# Mutating a minibinder against a helix-hairpin-helix motif protein

The target is a helix-hairpin-helix motif protein from Burkholderiales.

Target sequence: MKTALLRAMLAGGLLALAATAHAATEVNTATQSELESIHGLGVTRVEQILAEREHNGPYTDAADLAWRIPGLGRKSVRQLQENGLSINGQTAAPSPGN

Starting minibinder: SEEVIPGESEDEKEARLTRGYQEARARREELLAENGIKPTRAENVRFNRRLHALVKAGFSAAFMALVEESIRELLAA

Modelled complex:
């Protein structure tokens, strides 16, 4: 009984991780191919993001990403978040009217 | 204290701080190369967090002073 429940929880947890990867792409853990799938991110920008992450540590928020990556502004990062990018667990800003 | 430029919009302020951030990062890279310094990832994270705090506070005039301090600390290590 208890071992079957534990296996179900592990299997369910693995499934949830896969679904999370498809729903949002976390900039601090994503691979190059995952980042390249985000609309608005080209290969050059992705290389800059990964190199900066490796050398200077994880991104704290949208402003941090915009400041650290040349050519990205706050509007561009907001658009990336709307396209499925998450930054330290933060996704697109809430829509007006909520 | 925060820098105030008369007539500057919020967009112009953010652009100015972004340029200042990028210039400070470029200057630090120049000084690292000139002094033969290869900072650890932890030393880079420390510098970045301190620069990030100055940018959030709007203190772009202090960015270059932070760069100089970072280099002095690394040379003393």
């Amino acid at each position: 009984m208890k071992t079957a429940l534990l296996r179900a929880m592990l299997a369910g947890g693995l499934l949830a991780l896969a679904a999370t990867a498809h729903a949002a792409t976390e900039v601090n853990t994503a691979t190059q191919s995952e980042l390249e799938s985000i609309h608005g991110l080209g290969v050059t920008r992705v290389e800059q993001i990964l190199a900066e992450r490796e050398h200077n540590g994880p991104y704290t928020d949208a402003a941090d990403l915009a400041w650290r990556i040349p050519g990205l502004g706050r509007k561009s990062v907001r658009q990336l978040q709307e396209n499925g990018l998450s930054i330290n667990g933060q996704t697109a800003a809430p829509s007006p009217g909520n | 204290s925060e820098e105030v430029i008369p007539g500057e919009s919020e967009d112009e302020k953010e652009a100015r701080l972004t340029r200042g951030y990028q210039e400070a990062r470029a200057r630090r890279e120049e000084l690292l190369a000139e002094n033969g310094i290869k900072p650890t990832r932890a030393e880079n994270v420390r510098f970045n967090r301190r620069l990030h705090a100055l940018v959030k506070a709007g203190f772009s005039a202090a960015f270059m002073a932070l760069v100089e301090e970072s280099i002095r600390e690394l040379l003393a290590a």

All structures and binding effects here are computer predictions, not laboratory measurements.

## V45A and H52Y

The first mutant pairs V45A with H52Y, and the modelled interaction gets weaker. In the binder's second helix, His52 rests against target Asp64 and Trp67; tyrosine also reaches Ala63 and hydrogen-bonds to Asp61. Position 45 only grazes the target either way. Elsewhere, binder Glu14 leaves target Arg74, and binder Lys56 leaves Trp67. The starting design remains the incumbent, the best so far.

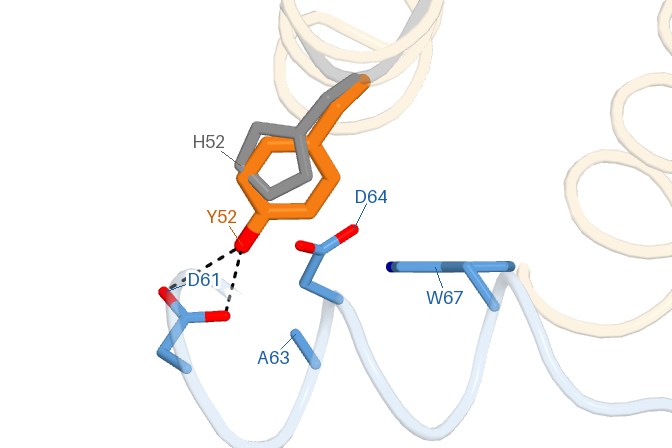
H52Y beside target Asp61, Asp64 and Trp67, with the old side chain gray, the new one orange and target residues blue. Here and below, any dashes link polar atoms that lie close in one sampled model; the description keeps to bonds found in a majority of the models.

## E14L and N48F

With E14L and N48F, the modelled interaction gets much weaker. The mutations put hydrophobic side chains in polar surroundings: Glu14, in the binder's first helix, touches target Arg74, while binder Asn48 skims target Asn56 and Arg68. The mutant cannot be placed reliably, so its contacts are unknown.

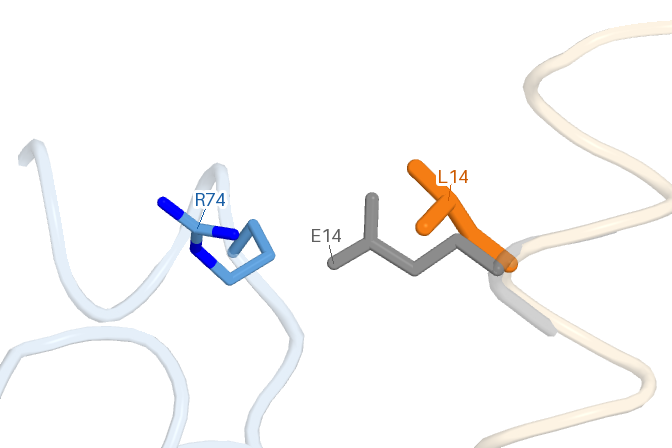
E14L near target Arg74, overlaid on the incumbent's pose.

## H52Y

H52Y alone strengthens the modelled interaction and gives a new incumbent. Tyrosine keeps histidine's contacts with target Asp64 and Trp67, and extends to a target loop, touching Thr60 and hydrogen-bonding to Asp61. That longer, polar reach plausibly explains the gain. The comparison also implicates V45A in the first mutant's setback.

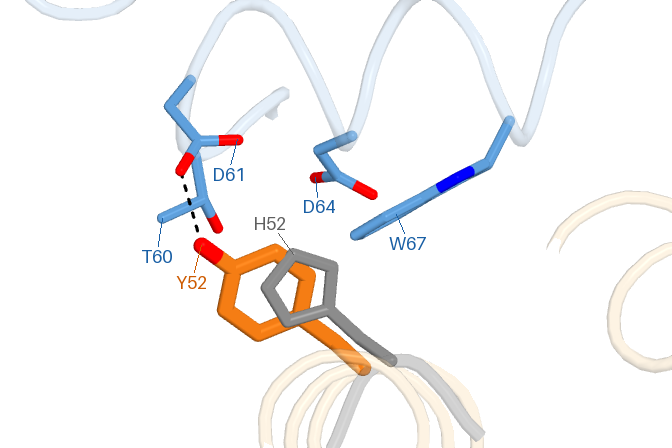
H52Y with target Thr60, Asp61, Asp64 and Trp67.

## E14D, Y21W and R41H

Combining E14D, Y21W and R41H greatly weakens the modelled interaction, leaving no trustworthy pose. In the incumbent, Glu14 forms a salt bridge with target Arg74, Tyr21 lies against target Trp67 and Arg68, and second-helix Arg41 hydrogen-bonds to the target backbone at Arg53 and Glu54. Aspartate and histidine may fall short of those partners, and tryptophan may crowd its site.

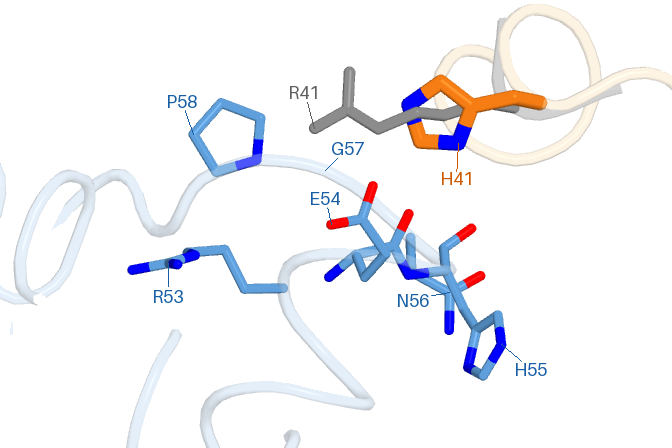
R41H beside the target stretch from Arg53 to Pro58.

## Y21R, N44L and R49K

Y21R, N44L and R49K together make the modelled interaction far weaker, and the binder's placement becomes uncertain. Arginine at 21 would bring positive charge toward target Arg68. Leucine's side chain cannot reproduce binder Asn44's hydrogen bond to the backbone of target His55. Binder Arg49 has no lasting contact to lose.

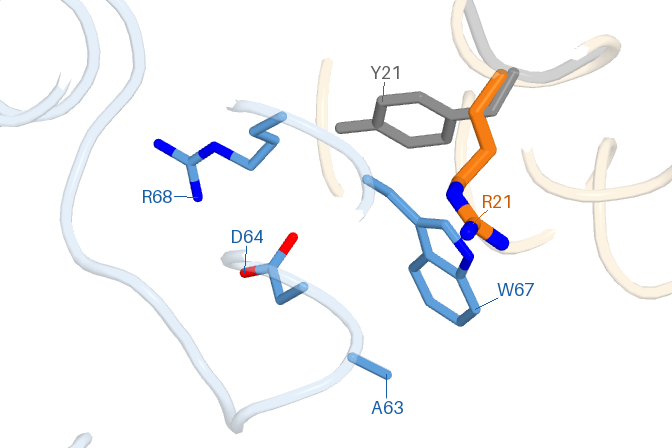
Y21R superimposed on the incumbent's pose, near target Asp64, Trp67 and Arg68.

## E14R, Y21M and K56R

The modelled interaction weakens sharply under E14R, Y21M and K56R. No dependable structure emerges, but reversing binder Glu14's charge could turn attraction to target Arg74 into repulsion. Binder Tyr21 and Lys56 both lean on target Trp67, so their replacements may contribute too.

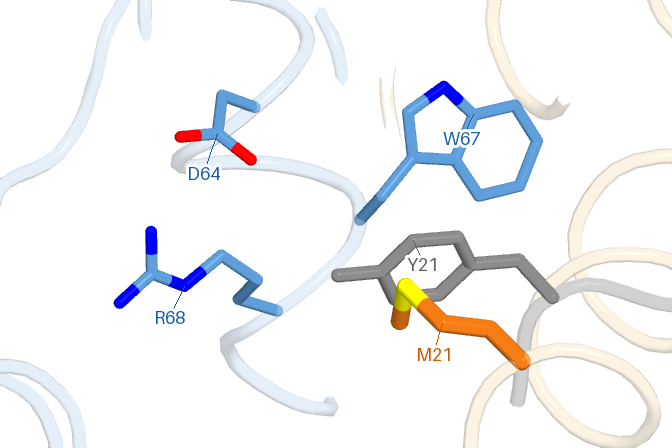
Y21M with target Asp64, Trp67 and Arg68.

## E14P and R41Q

E14P with R41Q yields a weaker modelled interaction. Proline, generally awkward in helices, gives up Glu14's salt bridge to target Arg74 and hydrogen bond to Trp67. Glutamine still bonds to the backbone of target Glu54 and touches Gly57, but loses the bond to Arg53. The binder shifts, bringing its Lys13 against target Trp67, which evidently does not compensate.

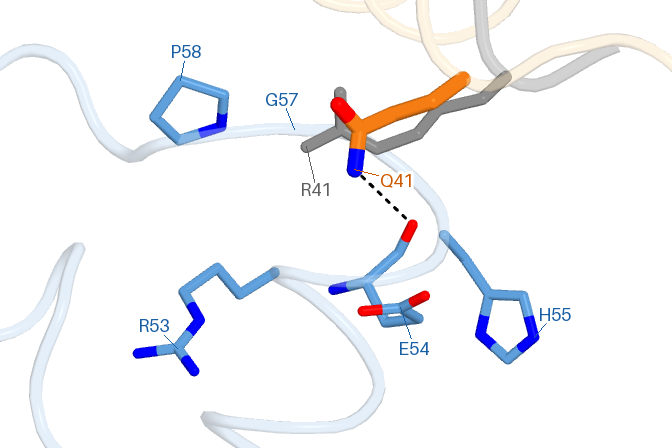
R41Q near target Arg53, Glu54 and Gly57.

## Y52F

The single mutation Y52F leaves the modelled interaction much weaker, without a credible pose. Phenylalanine keeps the ring and lacks only the hydroxyl, which suggests that tyrosine's hydrogen bond to target Asp61 matters. A wholly nonpolar ring may suit this acidic patch less than either tyrosine or histidine.

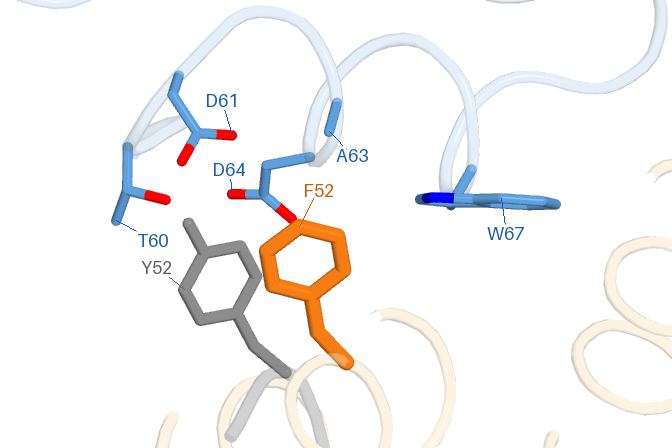
Y52F facing target Thr60, Asp61 and Asp64.

## T18Y and V45A

T18Y plus V45A makes the modelled interaction stronger, and both mutations carry forward. In the first helix, tyrosine drops Thr18's hydrogen bond to target Trp67 but stays against it, perhaps offering a broader aromatic surface. Binder Gln22 gains a hydrogen bond to Trp67's backbone, while binder Tyr52 and Lys56 lose touch with that residue. Binder Ala45, like valine, only brushes the target. Given V45A's earlier showing, T18Y is the likelier contributor, though it is not tested alone.

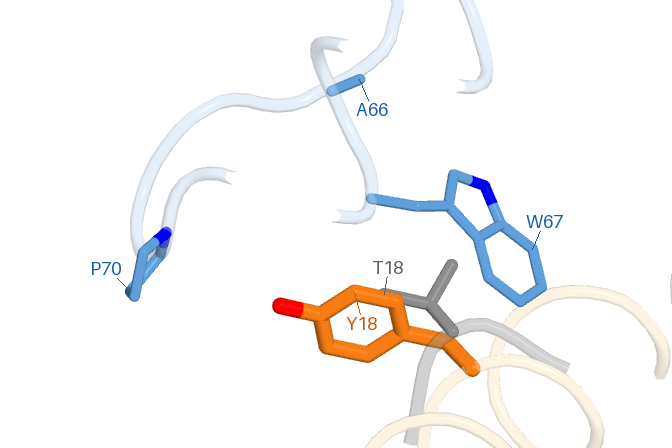
T18Y with target Ala66, Trp67 and Pro70.

## R25W

After R25W, the modelled interaction is far weaker. Arg25, in the binder's first helix, forms a salt bridge with target Glu52 despite sitting against the target's positively charged Arg68. Tryptophan removes the charge and adds bulk; with no reliable pose, either could be responsible.

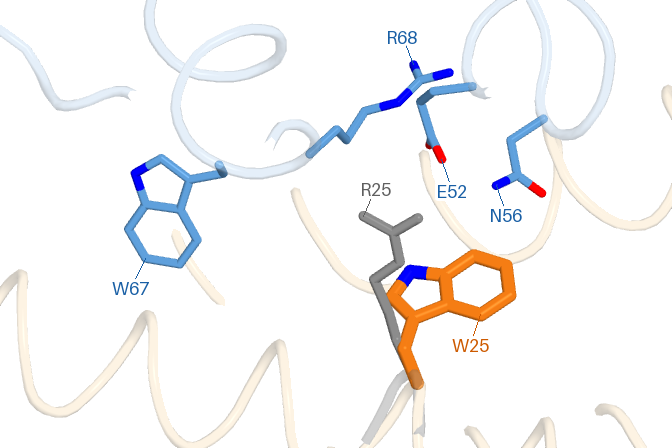
R25W laid over the incumbent's pose, near target Glu52 and Arg68.

## P6E, Y21F and N48H

The mutant carrying P6E, Y21F and N48H has a stronger modelled interaction and becomes the incumbent. In the second helix, Asn48's hydrogen bond to target Asn56 gives way to His48's bonds with target Asp64 and Arg68, fitting histidine's ability to donate and accept. Binder Phe21 keeps target Trp67 and regains Arg68, so the hydroxyl seems dispensable here. Binder Lys56 recovers a salt bridge with target Asp61, while loop position 6 has no consistent contact before or after. No single mutation can claim the gain.

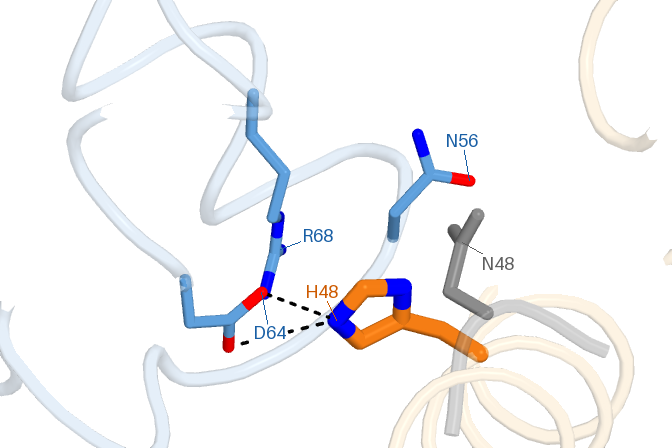
N48H among target Asn56, Asp64 and Arg68.

## Y52E

Y52E leaves the modelled interaction essentially unchanged, and the incumbent keeps tyrosine. Glutamate trades hydrogen bonds with target Asp61 and the Asp64 backbone for one with Thr60, and sits near both negative aspartates. Retaining a polar link to the loop may help, but the contacts do not fully explain why the like charges are tolerated.

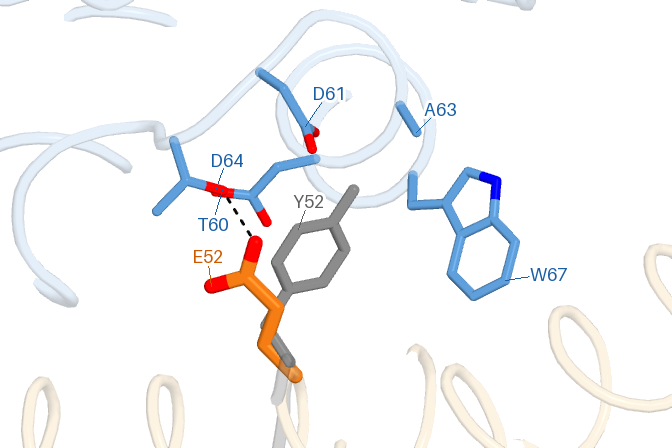
Y52E beside target Thr60, Asp61 and Asp64.

## E14W, R25Y and Y52N

A much weaker modelled interaction follows E14W, R25Y and Y52N. The pose is unresolved, but the mutant lacks the charges that pair with target Arg74 and Glu52, and asparagine may be too short to reach target Asp61.

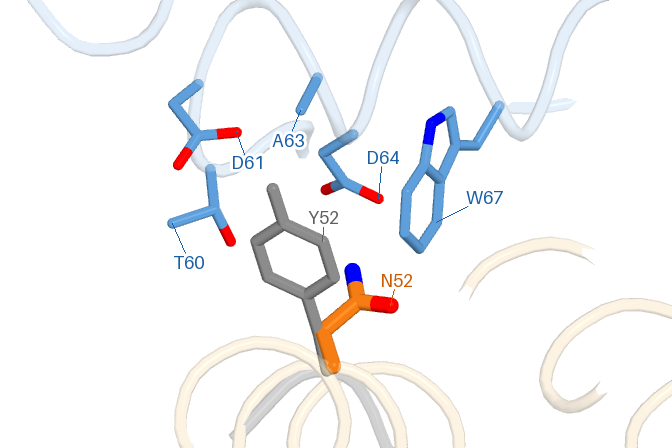
Y52N overlaid on the incumbent's pose, by target Thr60, Asp61 and Asp64.

## R25D

R25D by itself weakens the modelled interaction severely, with no convincing placement. Aspartate could in principle attract target Arg68, but it is short and shares the charge of target Glu52. Together with R25W, this suggests that Arg25's salt bridge outweighs any repulsion from Arg68.

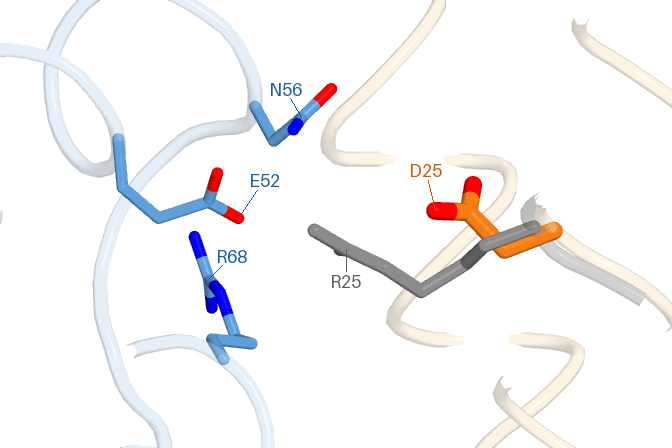
R25D set onto the incumbent's pose, with target Glu52, Asn56 and Arg68.

## E14L, L17V and R25H

With E14L, L17V and R25H, the modelled interaction again gets far weaker. New contacts cannot be assigned, but leucine and a mostly neutral histidine are unlikely to replace the salt bridges to target Arg74 and Glu52. Valine also shortens binder Leu17, which nestles against target Trp67.

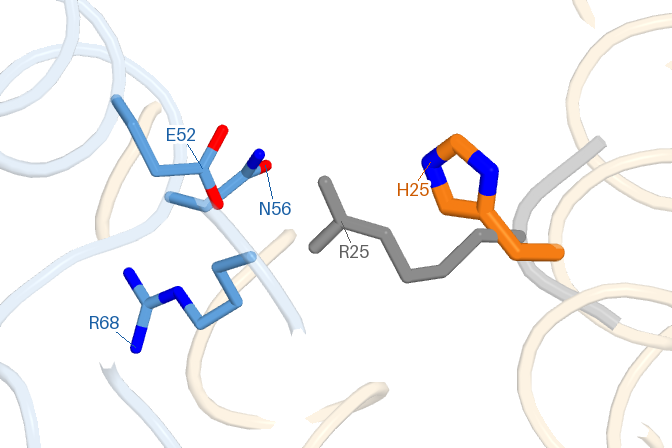
R25H superimposed on the incumbent's pose, near target Glu52, Asn56 and Arg68.

## Y18F, R41G and Y52Q

Y18F, R41G and Y52Q produce a much weaker modelled interaction. Binder Phe18 still meets target Trp67, and Gln52 hydrogen-bonds to target Thr60 and Asp64, though no longer to Asp61. Glycine abandons Arg41's bonds to the target backbone and may loosen the helix. Binder His48 also loses its bonds to target Asp64 and Arg68, so several losses may add up.

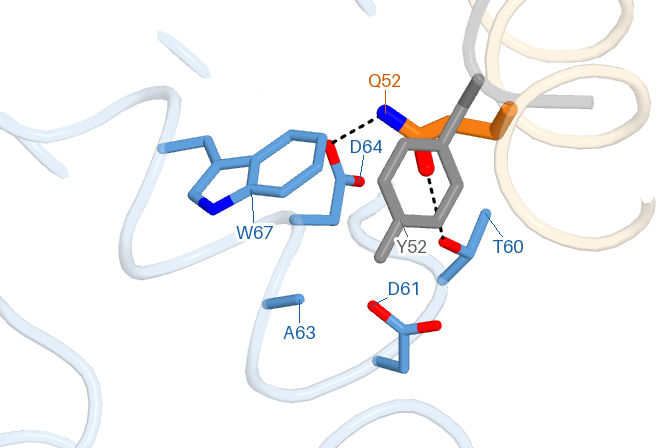
Y52Q with target Thr60, Asp61 and Asp64.

## What this target wants

The best design carries P6E, T18Y, Y21F, V45A, N48H and H52Y. Its interface is confidently predicted, and its modelled interaction is far stronger than the starting design's.

Final sequence: SEEVIEGESEDEKEARLYRGFQEARARREELLAENGIKPTRAENARFHRRLYALVKAGFSAAFMALVEESIRELLAA

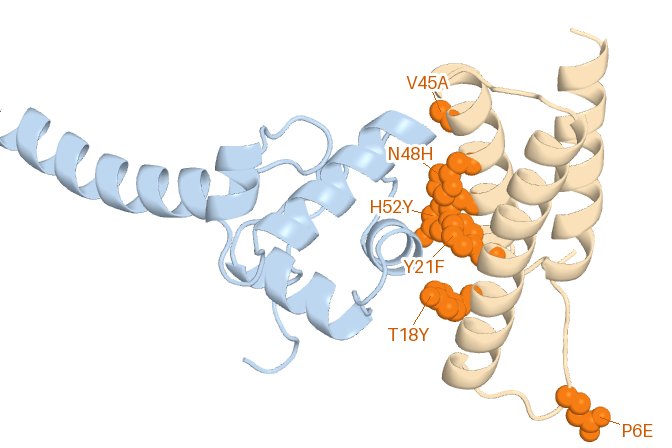
The final complex, with the target pale blue, the binder pale orange and side chains that differ from the start as orange spheres.

On the binder's first helix, the predictions favor hydrophobic and aromatic side chains around target Trp67: Leu17, Tyr18 and Phe21, joined by Val55 from the second helix, with Gln22 bonding to the tryptophan's backbone. Long, charged residues flank this cluster, Glu14 pairing with target Arg74 and Arg25 with target Glu52. The evidence is firmer for Arg25, since Glu14 never changes alone.

On the second helix, they favor polar partners: Arg41 and Asn44 for the target backbone from Arg53 to His55, His48 for target Asp64 and Arg68, and Lys56 for target Asp61. Position 52 does well with a polar tip reaching the target loop at Thr60 and Asp61, whether from tyrosine or glutamate.

The predictions argue against removing the flanking salt bridges, shortening binder Arg41, or leaving a nonpolar ring at position 52.